# Fitting a helical minibinder to a DUF3243 protein

A surface of aromatic rings, leucines and methionines offers a binder plenty to bury but few directional bonds to fix its position. The binder has to match that greasy shape while accommodating the charges and backbone groups around it. Here the surface belongs to a DUF3243 domain-containing protein from Bacillales. All structures and binding effects below are model predictions, and experiments might show something different.

Target sequence: MSILSDFQEWKNFLSQRVNQAEGMGMNQETINELAYQIGDYLAQGVNPENQQEKLLKELWSVANEEEQRTIAGLMVKMVNDGKK

Starting binder, 76 residues: MTVKEIMRKEAEEIFAAEGEEGSEEVEEEIERLVKIAFSFFEKNFGDASEEGKLKLASVVGDLSASLFFLFRRLFR

This is the structural model for those sequences.
Amino acid sequence: MSILSDFQEWKNFLSQRVNQAEGMGMNQETINELAYQIGDYLAQGVNPENQQEKLLKELWSVANEEEQRTIAGLMVKMVNDGKK
Amino acid sequence: MTVKEIMRKEAEEIFAAEGEEGSEEVEEEIERLVKIAFSFFEKNFGDASEEGKLKLASVVGDLSASLFFLFRRLFR
């Protein structure tokens, strides 16, 4: 049903939005900050459905703020790196 | 349209594409997301020209909703 149900399609979808933001002048640090704020908002209210989600939620729960920002940045980098 | 109205429209479109629309709970989630995105936008782009802000609002709104579903999928 959802256009974002497949992980590869999701990575492509997000990569396009990241590229669009970069084209408008947002630098990587600014994009990562937005990702961190969205991720932190969601960390409290969502139950994981699979092992990948469980691992990431547990990493976020033990991470401090600087580490959470690093995790968010790696997620953005992951979708961009796959779009070479 | 204002910056917030643009962001809300972009978020609504992505939520609808994910099958989420038409309930008070979805509208409340969209409002909370837009609040986060707008606060971020004002902090980072409050000094931009009016034309620049309107274009950035669409991009920031779209990116924010996309990140919302990325993280919800990962934290779900």

The binder's third helix makes most of the contacts, laying L63, L67, L70 and F71 along the target's helices. Its first helix meets the target's N-terminal region, and its second lies against the stretch from target M26 to Y41. Each round makes a pair of changes to the parent sequence, meaning the best design so far.

## The hydrophobic face of helix 3

Round 1 combines L33M in helix 2 with L74N in helix 3, and predicted binding is essentially unchanged. Either side chain at 33 only grazes target I38. Binder L74 rests against target L56 and M75, whereas the polar asparagine just brushes target F7. The hydrogen bonds from binder E29 and R32 to target Y41 also disappear. That these losses are tolerated suggests the leucine at 74 is dispensable, but the parent sequence stays as it is.

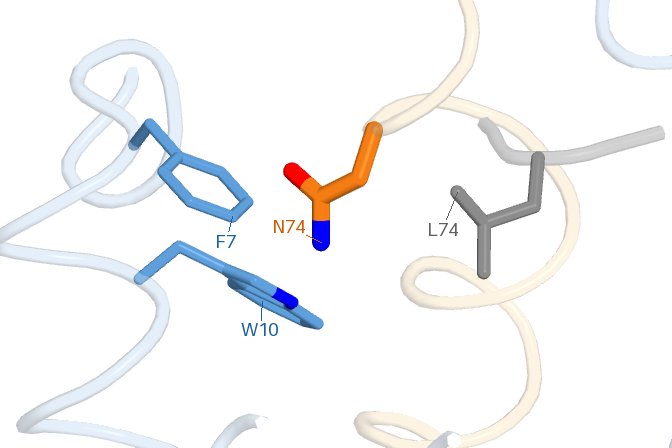
L74N near target F7 and W10, with the old binder laid onto the new pose, the old side chain gray, the new one orange and target residues blue. In every panel, a dashed line is a polar contact in that particular model; some don't hold up in repeat predictions, and the text doesn't count them.

Round 2, F68L with L70Y, is predicted to improve binding. The phenylalanine at 68 touches only target L42, while leucine also reaches I38 and Y41. Tyrosine at 70 keeps target L14 and M75, exchanges W10 for F7 and V79, and hydrogen-bonds to the M75 backbone. A ring tipped with a hydroxyl plausibly suits a greasy site with an available backbone partner, though either change could supply the gain. Both are carried forward.

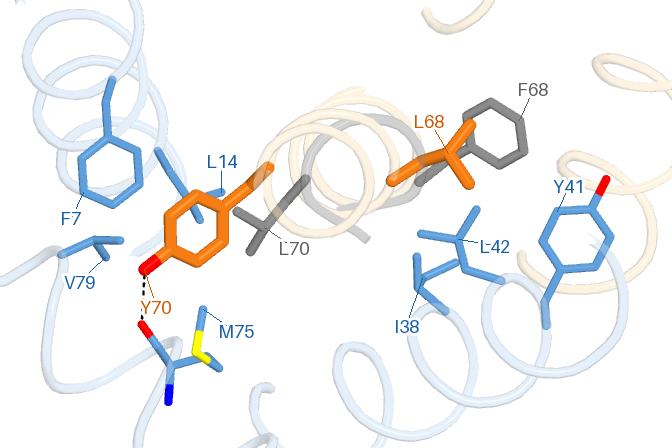
L70Y and F68L among target F7, L14, I38, Y41, L42, M75 and V79.

With F71H and F75L in round 3, the modelled interaction gets weaker, and neither is kept. Histidine at 71 retains target I38, G39, L42 and M75 but loses A35. Binder F75 has no stable partner in the current parent sequence, and leucine there finds target Q52, E53 and L56. Those new contacts may fail to repay the cost of placing histidine's polar nitrogens among nonpolar neighbours.

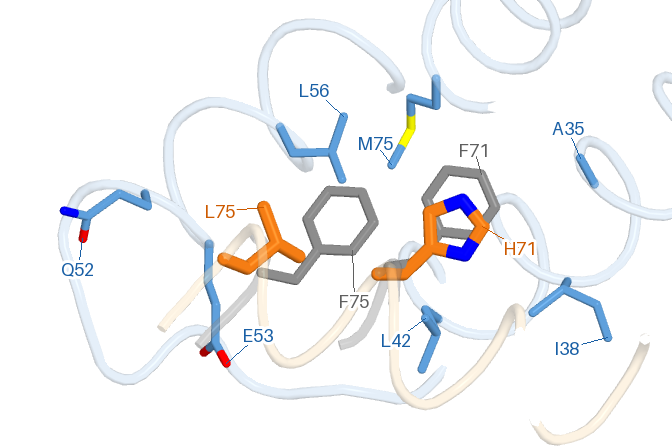
F71H and F75L with target A35, I38, L42, Q52, E53, L56 and M75.

Round 4 introduces S66L and L74Y, a pair that is expected to hurt and is dropped. Serine at 66 touches target F13; leucine extends to W10, L14 and R17 as well, while binder I14 loses its contact with target F13. Tyrosine at 74 meets the same target F7 and M75 as the leucine it replaces. Extra bulk at either position may crowd the fit.

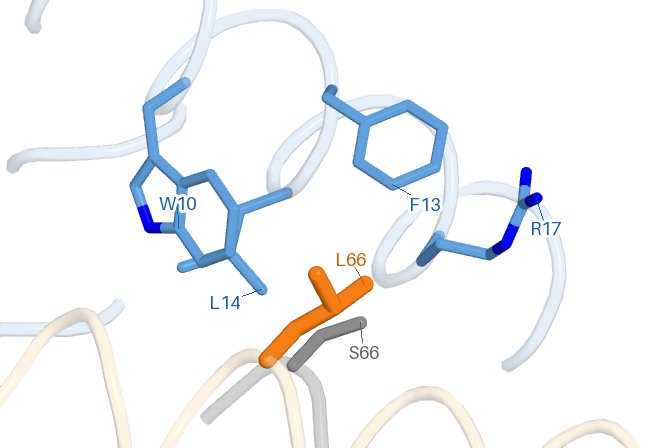
S66L beside target W10, F13, L14 and R17.

## Around target R17 and along the central helices

In round 5, D62T and Y70L are predicted to impair binding, so the parent sequence stands. Threonine at 62 still lies against target R17 but cannot form the aspartate's salt bridge. Leucine at 70 trades target F7 for W10 and gives up the hydrogen bond to the M75 backbone. With both polar interactions removed together, their costs cannot be separated.

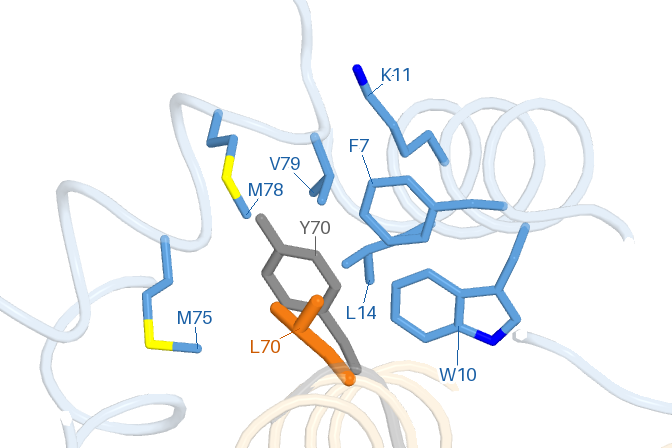
Y70L surrounded by target F7, W10, K11, L14, M75, M78 and V79.

Round 6 pairs D62N with L68F, and the modelled interaction weakens. Asparagine replaces the salt bridge to target R17 with a hydrogen bond. Phenylalanine at 68 holds target Y41 and L42 but loses I38, perhaps because a flat ring follows this helical surface less closely than a branched leucine. The pair is set aside.

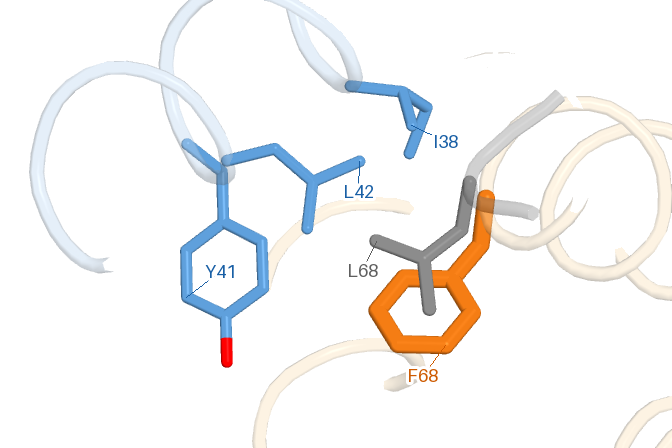
L68F against target I38, Y41 and L42.

K55S and L63V, in round 7, are predicted to be damaging and are discarded. Position 55 only skims target M24 before and after, and valine at 63 keeps the leucine's partners, target R17 and L34. The shorter valine may fill that space less well, but the contacts do not explain the result.

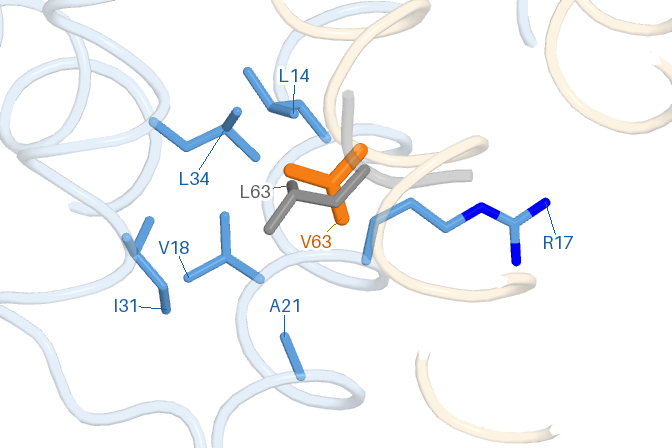
L63V with target L14, R17, V18, A21, I31 and L34.

## The binder's C-terminus and the target's N-terminal region

Round 8 brings L74A and R76Q, which together are expected to help. Alanine at 74 stays against target F7 and lets go of M75, while neighbouring binder F75 gains target L59 and M75. A smaller residue at 74 may give that ring room to settle. At the binder's tip, arginine has no lasting contact and glutamine only grazes target I3 and Q52, although removing a charge could also matter. Both changes join the parent sequence.

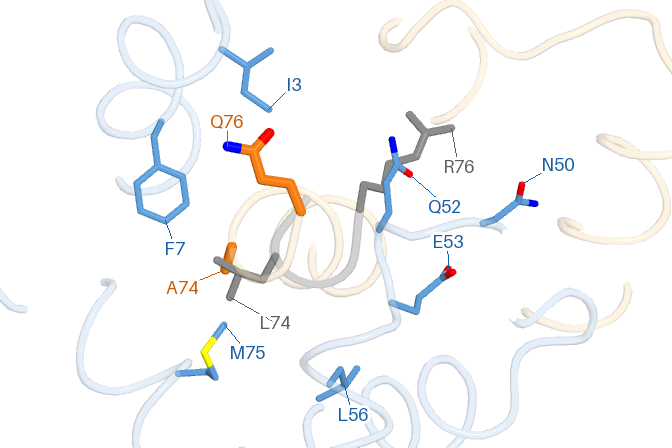
L74A and R76Q with target I3, F7, N50, Q52, E53, L56 and M75.

In round 9, E18A and D62N are predicted to be advantageous, and both are adopted. In helix 1, alanine gives up the glutamate's hydrogen bond to target W10 but stays against the ring. Binder I14 now reaches that tryptophan too, binder A17 forms a backbone-to-backbone hydrogen bond with target L4, and binder Y70 adds target K11. Trimming the glutamate may let helix 1 sit more snugly. Asparagine at 62 makes only glancing contact with target F13 and R17, so the salt bridge appears dispensable in this setting.

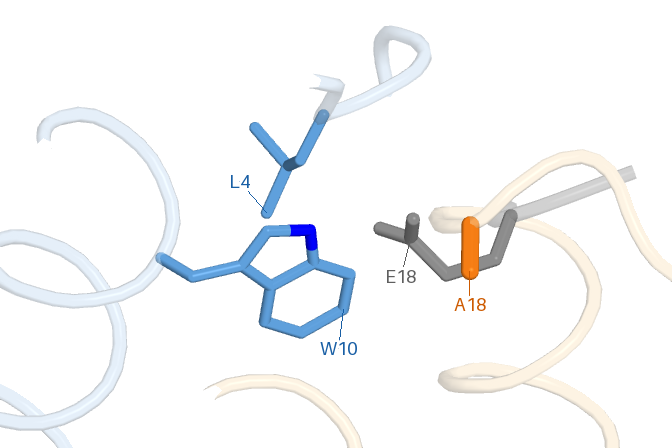
E18A next to target L4 and W10.

## The flanks of helix 3

Round 10 tries S64A with L68F, and the modelled interaction becomes much weaker. Position 64 touches target L34 either way. Phenylalanine at 68 again loses target I38, and further off, binder Y70, R73 and F75 lose target K11, F7 and L59 respectively. Neither change is kept. Although it never changes alone, position 68 has now done better as leucine in three different pairings, which points to a preference for that shape.

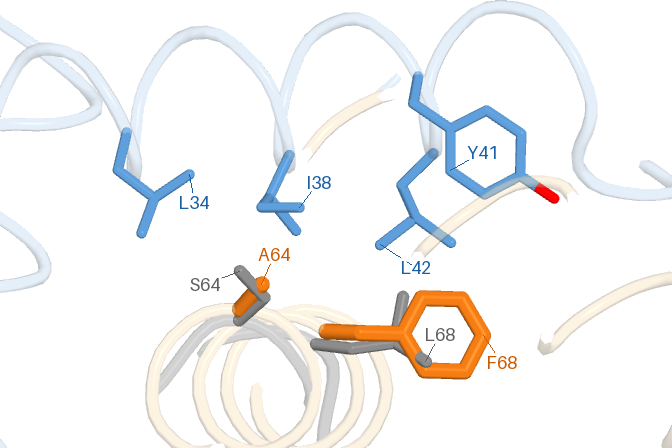
L68F and S64A alongside target L34, I38, Y41 and L42.

K55R and S66T, in round 11, are predicted to be tolerated without a clear gain, leaving the parent sequence unchanged. Arginine at 55 loosens the contact that lysine now makes with target M24. Threonine at 66 adds target W10, L14 and R17 to F13, and binder N62 gains a hydrogen bond to target R17. The effects may cancel, or extra contact at 66 may simply be worth little.

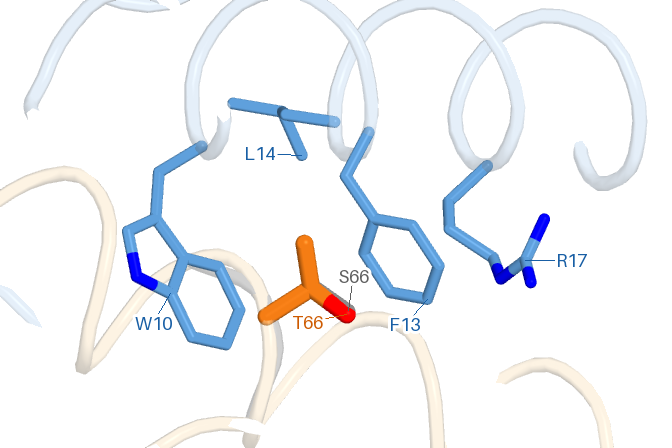
S66T beside target W10, F13, L14 and R17.

Round 12 makes A16T and F69I, which are expected to hurt and are not retained. Position 16, in helix 1, loses a faint contact with target I3. Isoleucine at 69 still meets target W10, but binder R72 loses its salt bridge to target E53, and binder R73 moves its hydrogen bond from the backbone of target S5 to that of L4. An aromatic partner for the tryptophan may hold this region in better register.

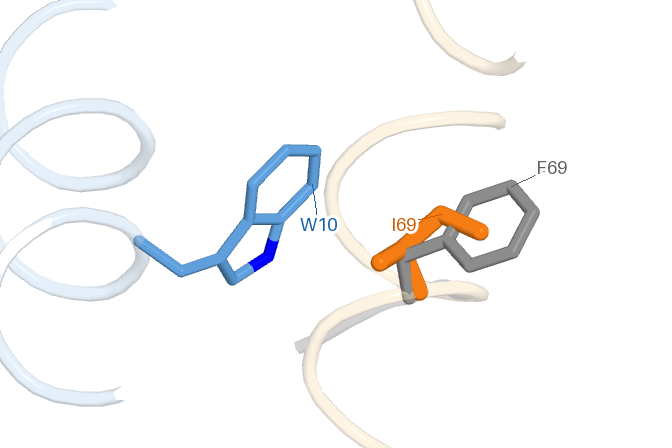
F69I against target W10.

## The core and the C-terminal turns of helix 3

Round 13 adds a hydroxyl to each of two rings, F71Y and F75Y, and is predicted to impair binding. Tyrosine at 71 hydrogen-bonds to the backbone of target A35 and gains I38 and L56 while losing A72. At 75, the phenylalanine's contacts with target L55, L56, L59 and M75 give way to a backbone hydrogen bond with Q52. Binder R73 also comes away from target S5, D6 and F7. The new bonds probably do not make up for the lost burial, and both phenylalanines stay.

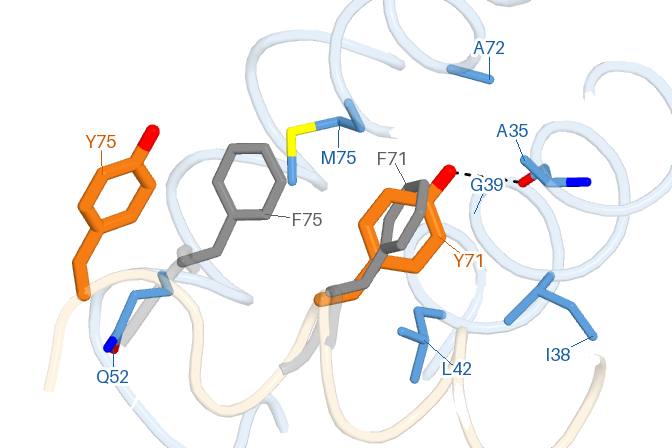
F71Y and F75Y with target A35, I38, G39, L42, Q52, A72 and M75.

A17K and Y70L, in round 14, are predicted to be severely damaging and are rejected. Lysine at 17 preserves the backbone bond to target L4 and lies against L4 and F13 in place of M1. Leucine at 70 loses target F7, K11 and the bond to the M75 backbone, and binder R73 again releases target S5, D6 and F7. Together with rounds 2 and 5, this argues for tyrosine at 70, though the lysine may share the blame.

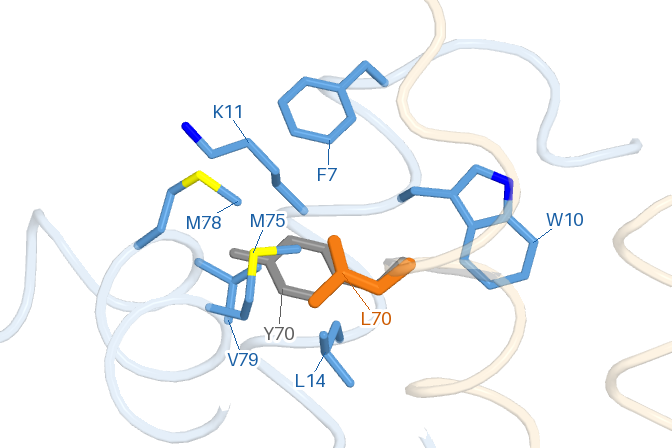
Y70L amid target F7, W10, K11, L14, M75, M78 and V79.

With R72H and Q76S in round 15, the modelled interaction gets far weaker. Histidine keeps target L42 and hydrogen-bonds to E53 but, being shorter and mostly neutral, does not reproduce the arginine's salt bridge. Binder F71 loses target A72, and binder R73 loses target D6 and F7. Since position 76 only brushes target Q52 in either form, the change at 72 is the likelier cause. The parent sequence is retained.

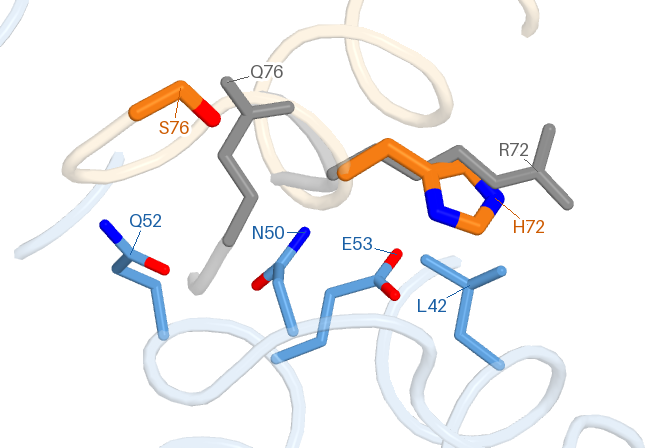
R72H and Q76S near target L42, N50, Q52 and E53.

Round 16 combines L33M with L67I and is expected to hurt, so neither is adopted. Methionine at 33 makes fuller contact with target I38, and isoleucine at 67 keeps target L14, L34, A35 and I38. The contacts offer no explanation. Because L33M is part of the tolerated pair in round 1, suspicion falls on isoleucine, whose branch next to the backbone suits a helix less well.

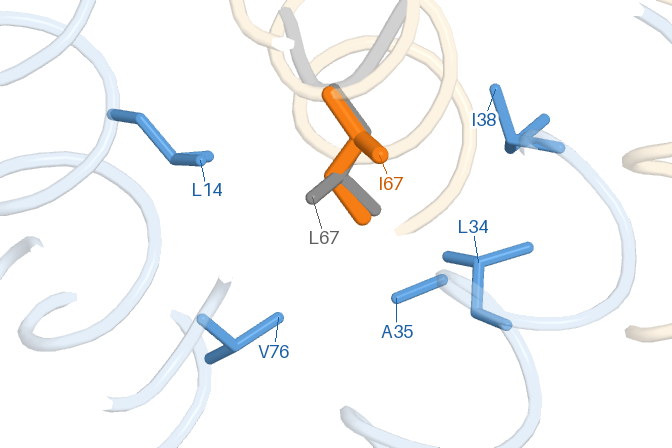
L67I among target L14, L34, A35, I38 and V76.

## What this target wants from a binder

The best design is the one from round 9. It carries E18A, D62N, F68L, L70Y, L74A and R76Q, and is predicted to bind far better than the start, with a confidently modelled interface.

Its sequence: MTVKEIMRKEAEEIFAAAGEEGSEEVEEEIERLVKIAFSFFEKNFGDASEEGKLKLASVVGNLSASLLFYFRRAFQ

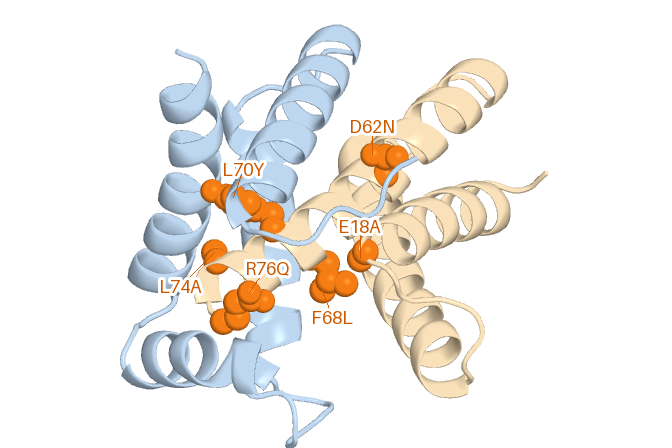
The whole final complex, with the target pale blue, the binder pale orange and side chains that differ from the start as orange spheres.

The predictions favor a hydrophobic third helix with closely matched shapes: leucines at binder positions 63, 67 and 68, phenylalanines at 69, 71 and 75, and a tyrosine at 70 that can bond to the backbone of target M75. Around that core, they favor arginine at 72 opposite target E53, and alanines at 17, 18 and 74 near the target's N-terminal region. Binder R73 and the helix 2 residues I36 and F40 also line the interface, though alternatives there are untested.

Since every change comes in a pair, these individual preferences are inferences. The predictions argue against polar rings at 71 and 75, phenylalanine at 68, beta-branched residues at 63, 67 and 69, and large side chains at 66 and 74 together. On this surface, added contacts or hydrogen bonds do not reliably improve predicted binding, and a smaller side chain can serve better when it lets its neighbours fit.